Scientist: The target is a twin-arginine translocation pathway signal protein from an unclassified Hyphomonas, possibly just one domain of it. Our binder is a nanobody, facing a site where a helix lies beside several strands and loops.

Target: MATACNSLPNEISRQDIDSESQQALNKLTSENSAARAIAGQSRAVLIFPSIVKAGLGVGGAFGEGQMRKGGVVTDYYSTFTGSWGLQAGAQKYGYAVFLMNNDAVKYVEDSDGWEIGVGPTVVLVNAGMAENLSTSTLKEDAYAFIFDQKGLMAGVSIEGTKITKLEK

Starting nanobody: QVQLQESGGGLVQAGGSLRLSCAASGTTFRVLFMGWYRQAPGKQREWVAGILSSGVKYYADFVKGRFTISRDNAKNTVFLQMNSLKPEDTAVYYCNRVERRGSHIDDPWGKGTQVTVSS

Structure prediction before any mutation:
Amino acid sequence: MATACNSLPNEISRQDIDSESQQALNKLTSENSAARAIAGQSRAVLIFPSIVKAGLGVGGAFGEGQMRKGGVVTDYYSTFTGSWGLQAGAQKYGYAVFLMNNDAVKYVEDSDGWEIGVGPTVVLVNAGMAENLSTSTLKEDAYAFIFDQKGLMAGVSIEGTKITKLEK
Amino acid sequence: QVQLQESGGGLVQAGGSLRLSCAASGTTFRVLFMGWYRQAPGKQREWVAGILSSGVKYYADFVKGRFTISRDNAKNTVFLQMNSLKPEDTAVYYCNRVERRGSHIDDPWGKGTQVTVSS
Repeated sequence: MATACNSLPNEISRQDIDSESQQALNKLTSENSAARAIAGQSRAVLIFPSIVKAGLGVGGAFGEGQMRKGGVVTDYYSTFTGSWGLQAGAQKYGYAVFLMNNDAVKYVEDSDGWEIGVGPTVVLVNAGMAENLSTSTLKEDAYAFIFDQKGLMAGVSIEGTKITKLEK
Repeated sequence: QVQLQESGGGLVQAGGSLRLSCAASGTTFRVLFMGWYRQAPGKQREWVAGILSSGVKYYADFVKGRFTISRDNAKNTVFLQMNSLKPEDTAVYYCNRVERRGSHIDDPWGKGTQVTVSS
């Protein structure tokens, strides 16, 4: 298992993460009414706008992102998915996790590395679900969207993804 | 076009150490990820270690604390410190990278640097 061990990104990297995250969120919510509805009810969002699949064979997917509360960046995070995670699809993609209640937000913020599938329940919203969204589907602790330049990606999973706060 | 050049390989006895270097030349853009890969004869190329632009580092499970990836503050150079080498580490080692901006772009693989670990 790959291990993340590091500090906050430098100022130039933070500016890039901020800009790319804002652009990705704007695009996601403008193009997808489900994402817009979920974002409007969320307490925070984890956004990783540029995730890269590393190599062929045994590899992983890596990225940098941030948490936002009410449009304000609060912390920076890294993400890692092992070989069974997001192996199919585009080599460069993004994802957002909307945290729907304060307990879920606190869990993620207090974690020493959060593995998706542990603690807060996370539902992956695919294109089919997004078209049929109803208020009854907004009962989960968190909703995730995986996207590339063409929109929401199908047939992928984020379970087992590790999300680690970047500090000092 | 960016060109990548690996160096630092060689023949070493089991338990020994080597330090690989990867230098990039040509036009340089902001880099999202730099990684080390290896390929033994008859096997698929596999990822070894990576470093994000933030400095966050990742290692494949088989590394088990033996290798350390690092980056020169003078930029455009990444290193792989390889300690406690085993015969199964014998391979050609390659670096590669992913740029932050633009479309989905793969730099060409370099020629690699041969690492041979004798028992």

Colleague: Numbering runs sequentially along each chain rather than by an antibody scheme. All structures and binding effects here come from predictions, not laboratory measurements.

Scientist: Round one is S54→L in CDR2, where serine hydrogen-bonds to target E64 through its side chain and backbone. Does it bind better or worse than the start?

Colleague: Far better, by prediction, so it becomes the baseline. The pose shifts, and leucine keeps the backbone bond while nestling against target N10, S13, I17, E64, Y76 and L166. It probably fills a partly hydrophobic hollow between helix and strands that serine is too small to occupy.

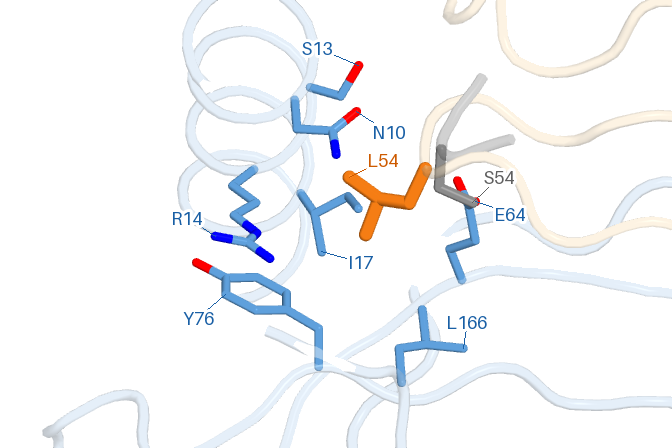
S54→L beside target N10, S13, I17, E64, Y76 and L166, with the old side chain gray, the new one orange and target residues blue. Throughout, dashed lines are the polar contacts of just the one model drawn; a bond that most other predictions lack is treated as absent in the text.

Scientist: Next door, S53 hydrogen-bonds to target S13 and E64. Is S53→Y worth trying?

Colleague: Probably not; binding is predicted to fall. Tyrosine reaches S13 and D16, hydrogen-bonding to the latter, but loses the side-chain bond to E64. The pose moves and binder R100 leaves D16, suggesting the ring crowds a spot suited to serine.

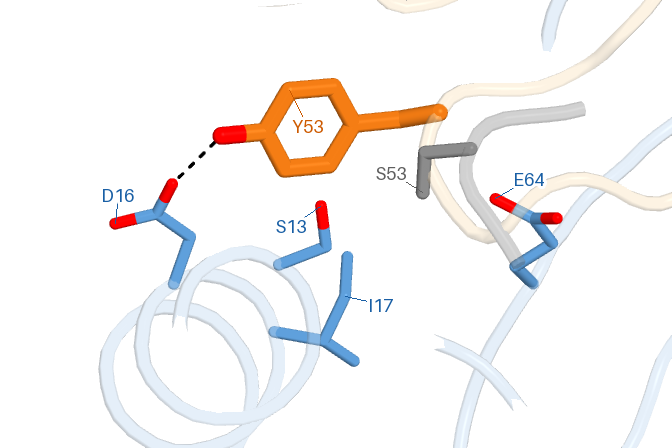
S53→Y with target S13, D16, I17 and E64.

Scientist: F33 in CDR1 rests on target V52 and F62, while R100 in CDR3 forms salt bridges with D16 and E20. Would F33→R/R100→M outcompete the baseline?

Colleague: No, it is expected to lose by a wide margin. In a shifted pose, R33 pairs with E20, M100 only grazes V52, and binder L32 and Y37 lose contacts. Stripping an aromatic ring from a hydrophobic patch is a likely cost, though either substitution could be responsible.

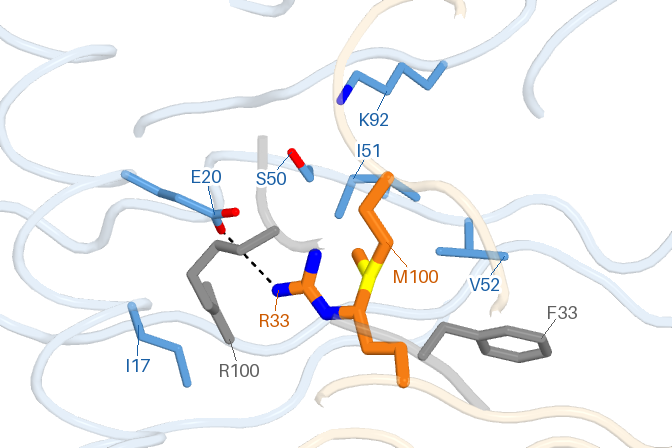
F33→R/R100→M near target E20, S50, V52 and K92, with the old binder overlaid on the new pose.

Scientist: In CDR3, V98 hardly reaches target V52, and H104 has no lasting contact. Is V98→F/H104→D harmful or helpful?

Colleague: Helpful in the prediction, and both carry forward. F98 lies against target V52 and A54, while D104 stays clear. Better coverage of that nonpolar surface is the natural explanation, but the pair isn't separated.

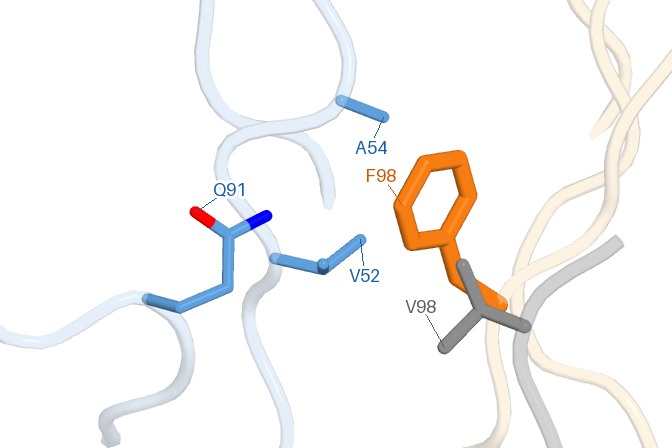
V98→F with target V52, A54 and Q91.

Scientist: L54 now contacts the target helix, E64 and L166. R100 touches D16 and E20, hydrogen-bonds to S50 and pairs with E64. If I order L54→S/R100→L, should I expect better or worse binding?

Colleague: Much worse is the prediction. No reliable pose emerges, so there are no new contacts to interpret. Undoing the first round's gain probably contributes, while L100's share is unknown.

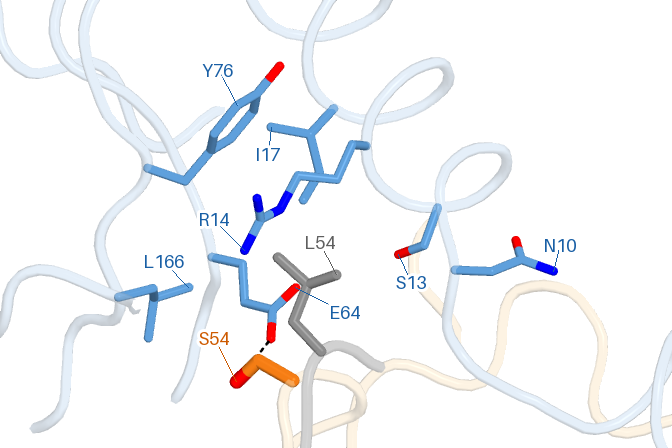
L54→S with target N10, S13, R14, I17, E64, Y76 and L166.

Scientist: I'm thinking about L32→A in CDR1, where leucine sits against target S50, V52 and E64. Is it worth it?

Colleague: Probably not, as predicted binding drops steeply. Alanine just brushes E64, and binder L52 and F98 lose their contacts with target G63 and A54, respectively. Leucine seems to fill a gap and support the packing around it.

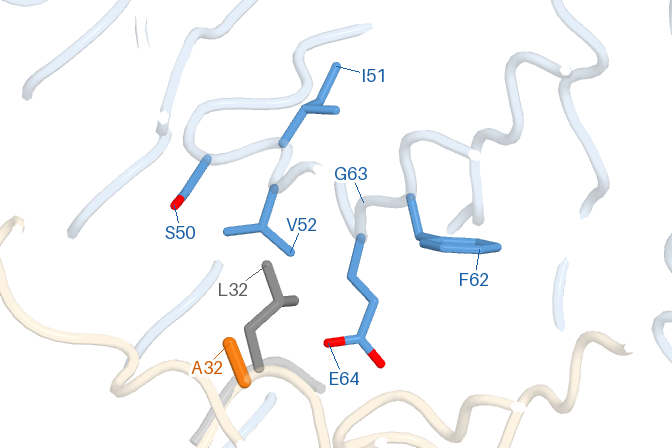
L32→A with target S50, V52, F62 and E64.

Scientist: R101 in CDR3 leans on target E20. Would R101→Y beat the baseline?

Colleague: Plausibly not; they look evenly matched in the prediction, so the baseline stays. Tyrosine leans on E20 too, and binder R100 regains a salt bridge with D16. Apparently the positive charge at 101 adds little.

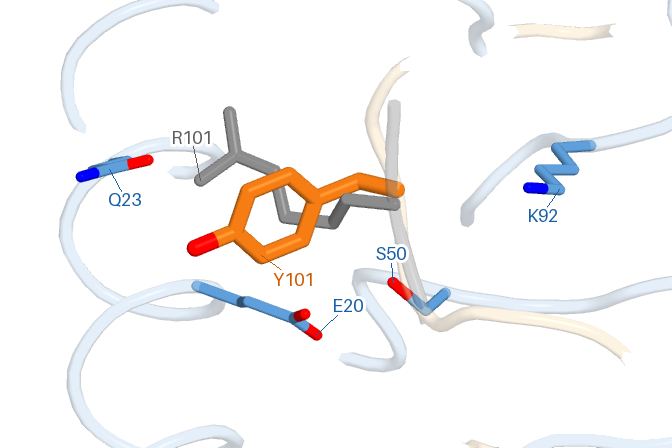
R101→Y with target E20, Q23, S50 and K92.

Scientist: Take L32, on target S50, V52 and E64, and L54, between the helix and L166. Does L32→M/L54→E help or harm the complex?

Colleague: It is predicted to harm it badly. The binder shifts, M32 makes no stable contact, and E54 holds only target N10, with a hydrogen bond. A carboxylate probably fits poorly beside I17, L166 and acidic E64, though methionine may share the blame.

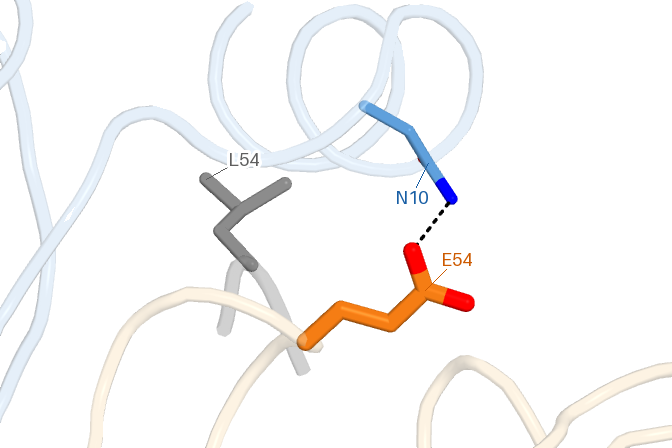
L54→E with target N10, the old binder overlaid on the new pose.

Scientist: R100 engages target D16, E20, S50 and E64, and R101 touches E20. Does R100→T/R101→E bind better or worse?

Colleague: Better, according to the model, and this is the new baseline. T100 settles on target S50 and E101 against K92. Binder R30 trades its D16 salt bridge for bridges to E20 and E64. Removing the arginines may free that acidic patch for R30, with glutamate suiting the nearby lysine, but neither substitution can claim the gain alone.

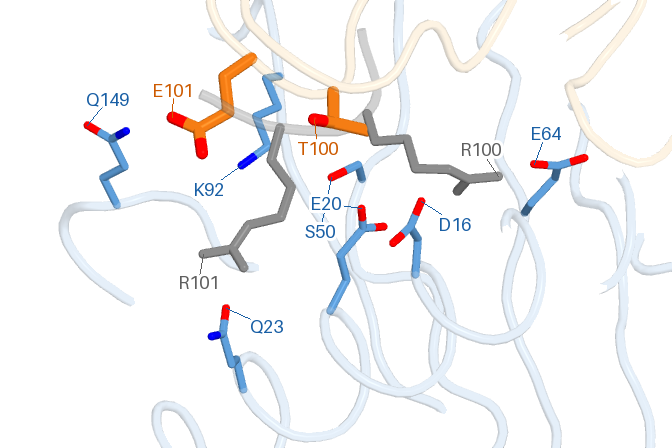
R100→T/R101→E with target D16, E20, S50, E64 and K92.

Scientist: V56 in CDR2 contacts target S78 and L166, and D104 has no steady partner. Is V56→G/D104→W worth making?

Colleague: Probably not, given a large predicted loss. W104 finds target V52 and A90, but G56 scarcely meets L166, and binder T100 and I105 lose target S50 and L56. Glycine may leave a cavity and loosen CDR2, or tryptophan may disturb CDR3.

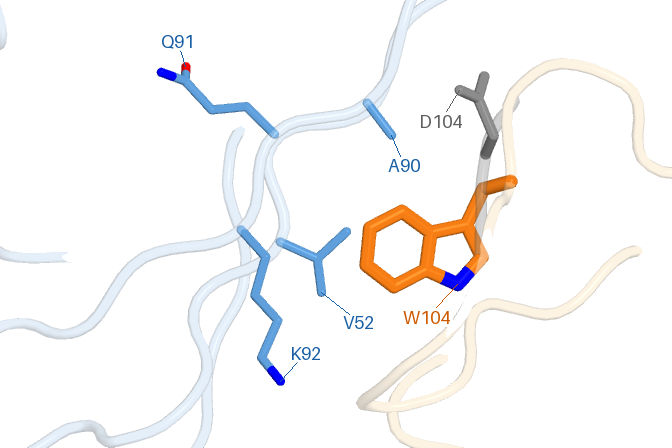
D104→W with target V52, A90, Q91 and K92.

Scientist: Binder L52 in CDR2 lies over target G63 and E64. Could L52→Y outcompete the baseline?

Colleague: No, it is predicted to fall far behind. Tyrosine keeps both contacts, adds F62 and hydrogen-bonds to the G63 backbone, so the contacts don't explain the loss. The ring may simply be too bulky against the strand.

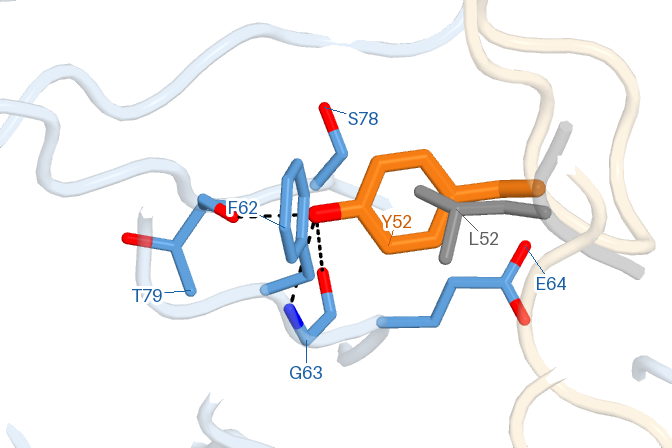
L52→Y with target F62, G63, E64 and S78.

Scientist: L54 occupies its hollow by target I17, Y76 and L166, and E101 touches K92. Is L54→S/E101→D helpful or harmful?

Colleague: Very harmful, in the prediction. D101 forms a salt bridge with K92, and S54 hydrogen-bonds to E64 and touches P9, but leucine's broad packing is gone. Given round one, that is the likelier cause.

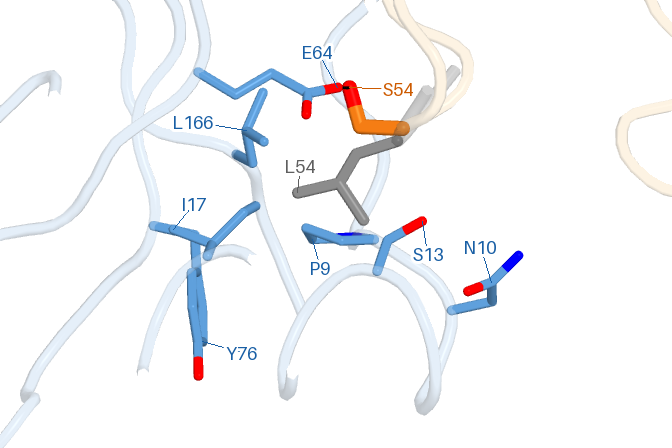
L54→S with target P9, N10, S13, I17, E64, Y76 and L166.

Scientist: I'm weighing an order for R30→Y in CDR1. The arginine rests on target D16 and bridges to E20 and E64. Better or worse?

Colleague: Computed binding is far worse. Tyrosine lies against S13 and D16 but cannot replace the salt bridges. With R100 gone, this acidic patch probably depends on R30 for its countercharge.

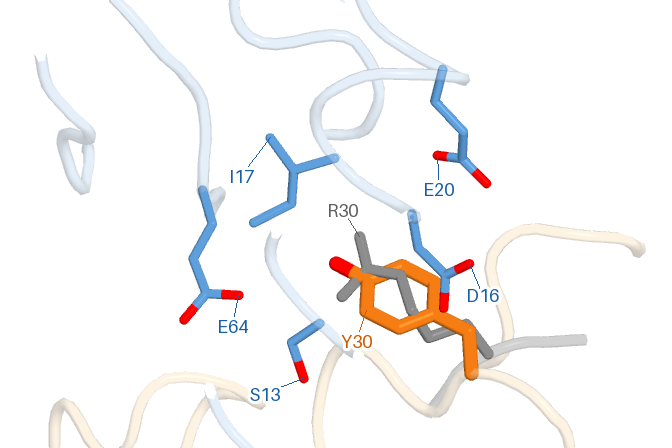
R30→Y with target S13, D16, I17, E20 and E64.

Scientist: L32 covers target S50 and V52, and L54 still spans from the helix to Y76 and L166. Is L32→Y/L54→S worthwhile?

Colleague: Probably not; predicted binding falls sharply, and the complex has no dependable pose. Serine at 54 may be enough to account for that, so tyrosine at 32 can't be judged separately.

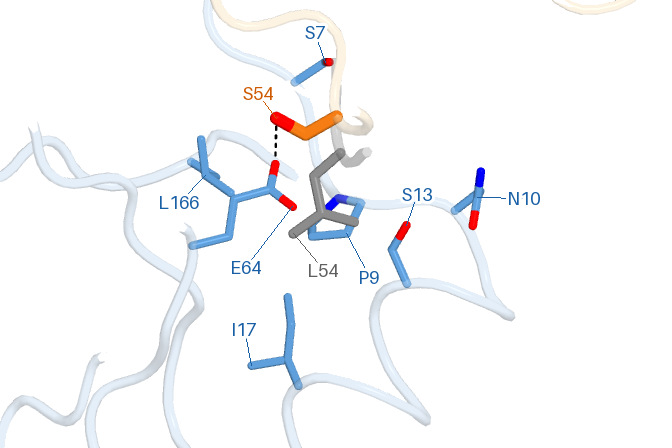
L54→S with target N10, S13, I17, E64 and L166.

Scientist: With L32 on target S50 and V52, and T100 also on S50, would L32→K/T100→L win against the baseline?

Colleague: No, the model puts it far behind. The pose changes, K32 pairs with E20, and L100 meets V52 and K92. Binder R30 gives up E20 and E64 for a bridge to D16. Lysine may abandon leucine's packing and compete with R30, although L100 could also contribute.

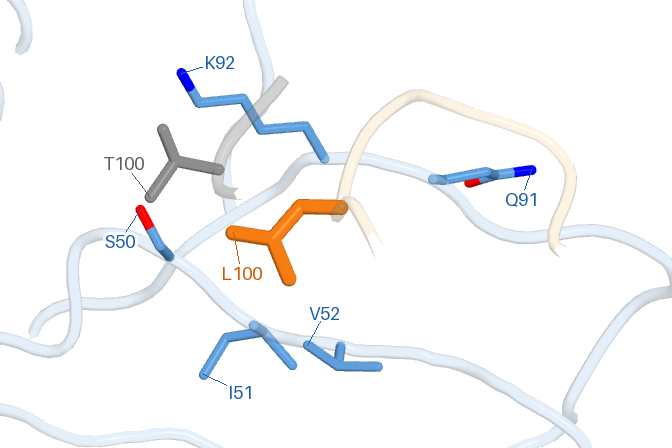
T100→L near target S50, V52 and K92, with the old binder overlaid on the new pose.

Scientist: Which design comes out best overall?

Colleague: The one from round nine, carrying S54→L/V98→F/R100→T/R101→E/H104→D. Its modelled interface is confident, and it is predicted to bind far better than the start.

Best design: QVQLQESGGGLVQAGGSLRLSCAASGTTFRVLFMGWYRQAPGKQREWVAGILSLGVKYYADFVKGRFTISRDNAKNTVFLQMNSLKPEDTAVYYCNRFETEGSDIDDPWGKGTQVTVSS

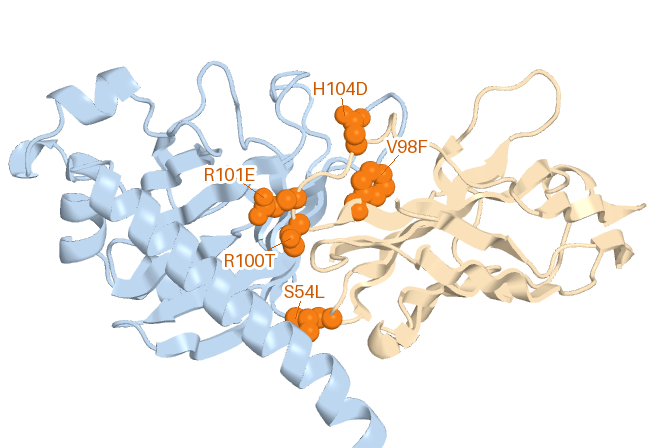
The whole final complex, with the target pale blue, the binder pale orange and side chains that differ from the start as orange spheres.

Scientist: So what does this target want from a binder?

Colleague: The predictions favor hydrophobic side chains of the right size, backed by a well-placed positive charge. Single substitutions support leucine at binder 54 between helix and strands, leucine at 32 over target S50 and V52, leucine at 52 against G63, a small serine at 53 bonding to E64, and arginine at 30 facing E20 and E64.

Paired substitutions more tentatively favor phenylalanines at binder 33 and 98 over target V52 and A54, valine at 56 by L166, and threonine at 100 with glutamate at 101 near S50 and K92. Binder Y58 on target F62 and F80, and Y37, R45 and I105 on target L56, also contribute contacts but remain untested.

The predictions argue against shrinking or charging the leucines at 32 and 54, putting tyrosine at 52 or 53, and removing R30's charge. A new hydrogen bond or salt bridge is no guarantee of better predicted binding, especially when it displaces good packing.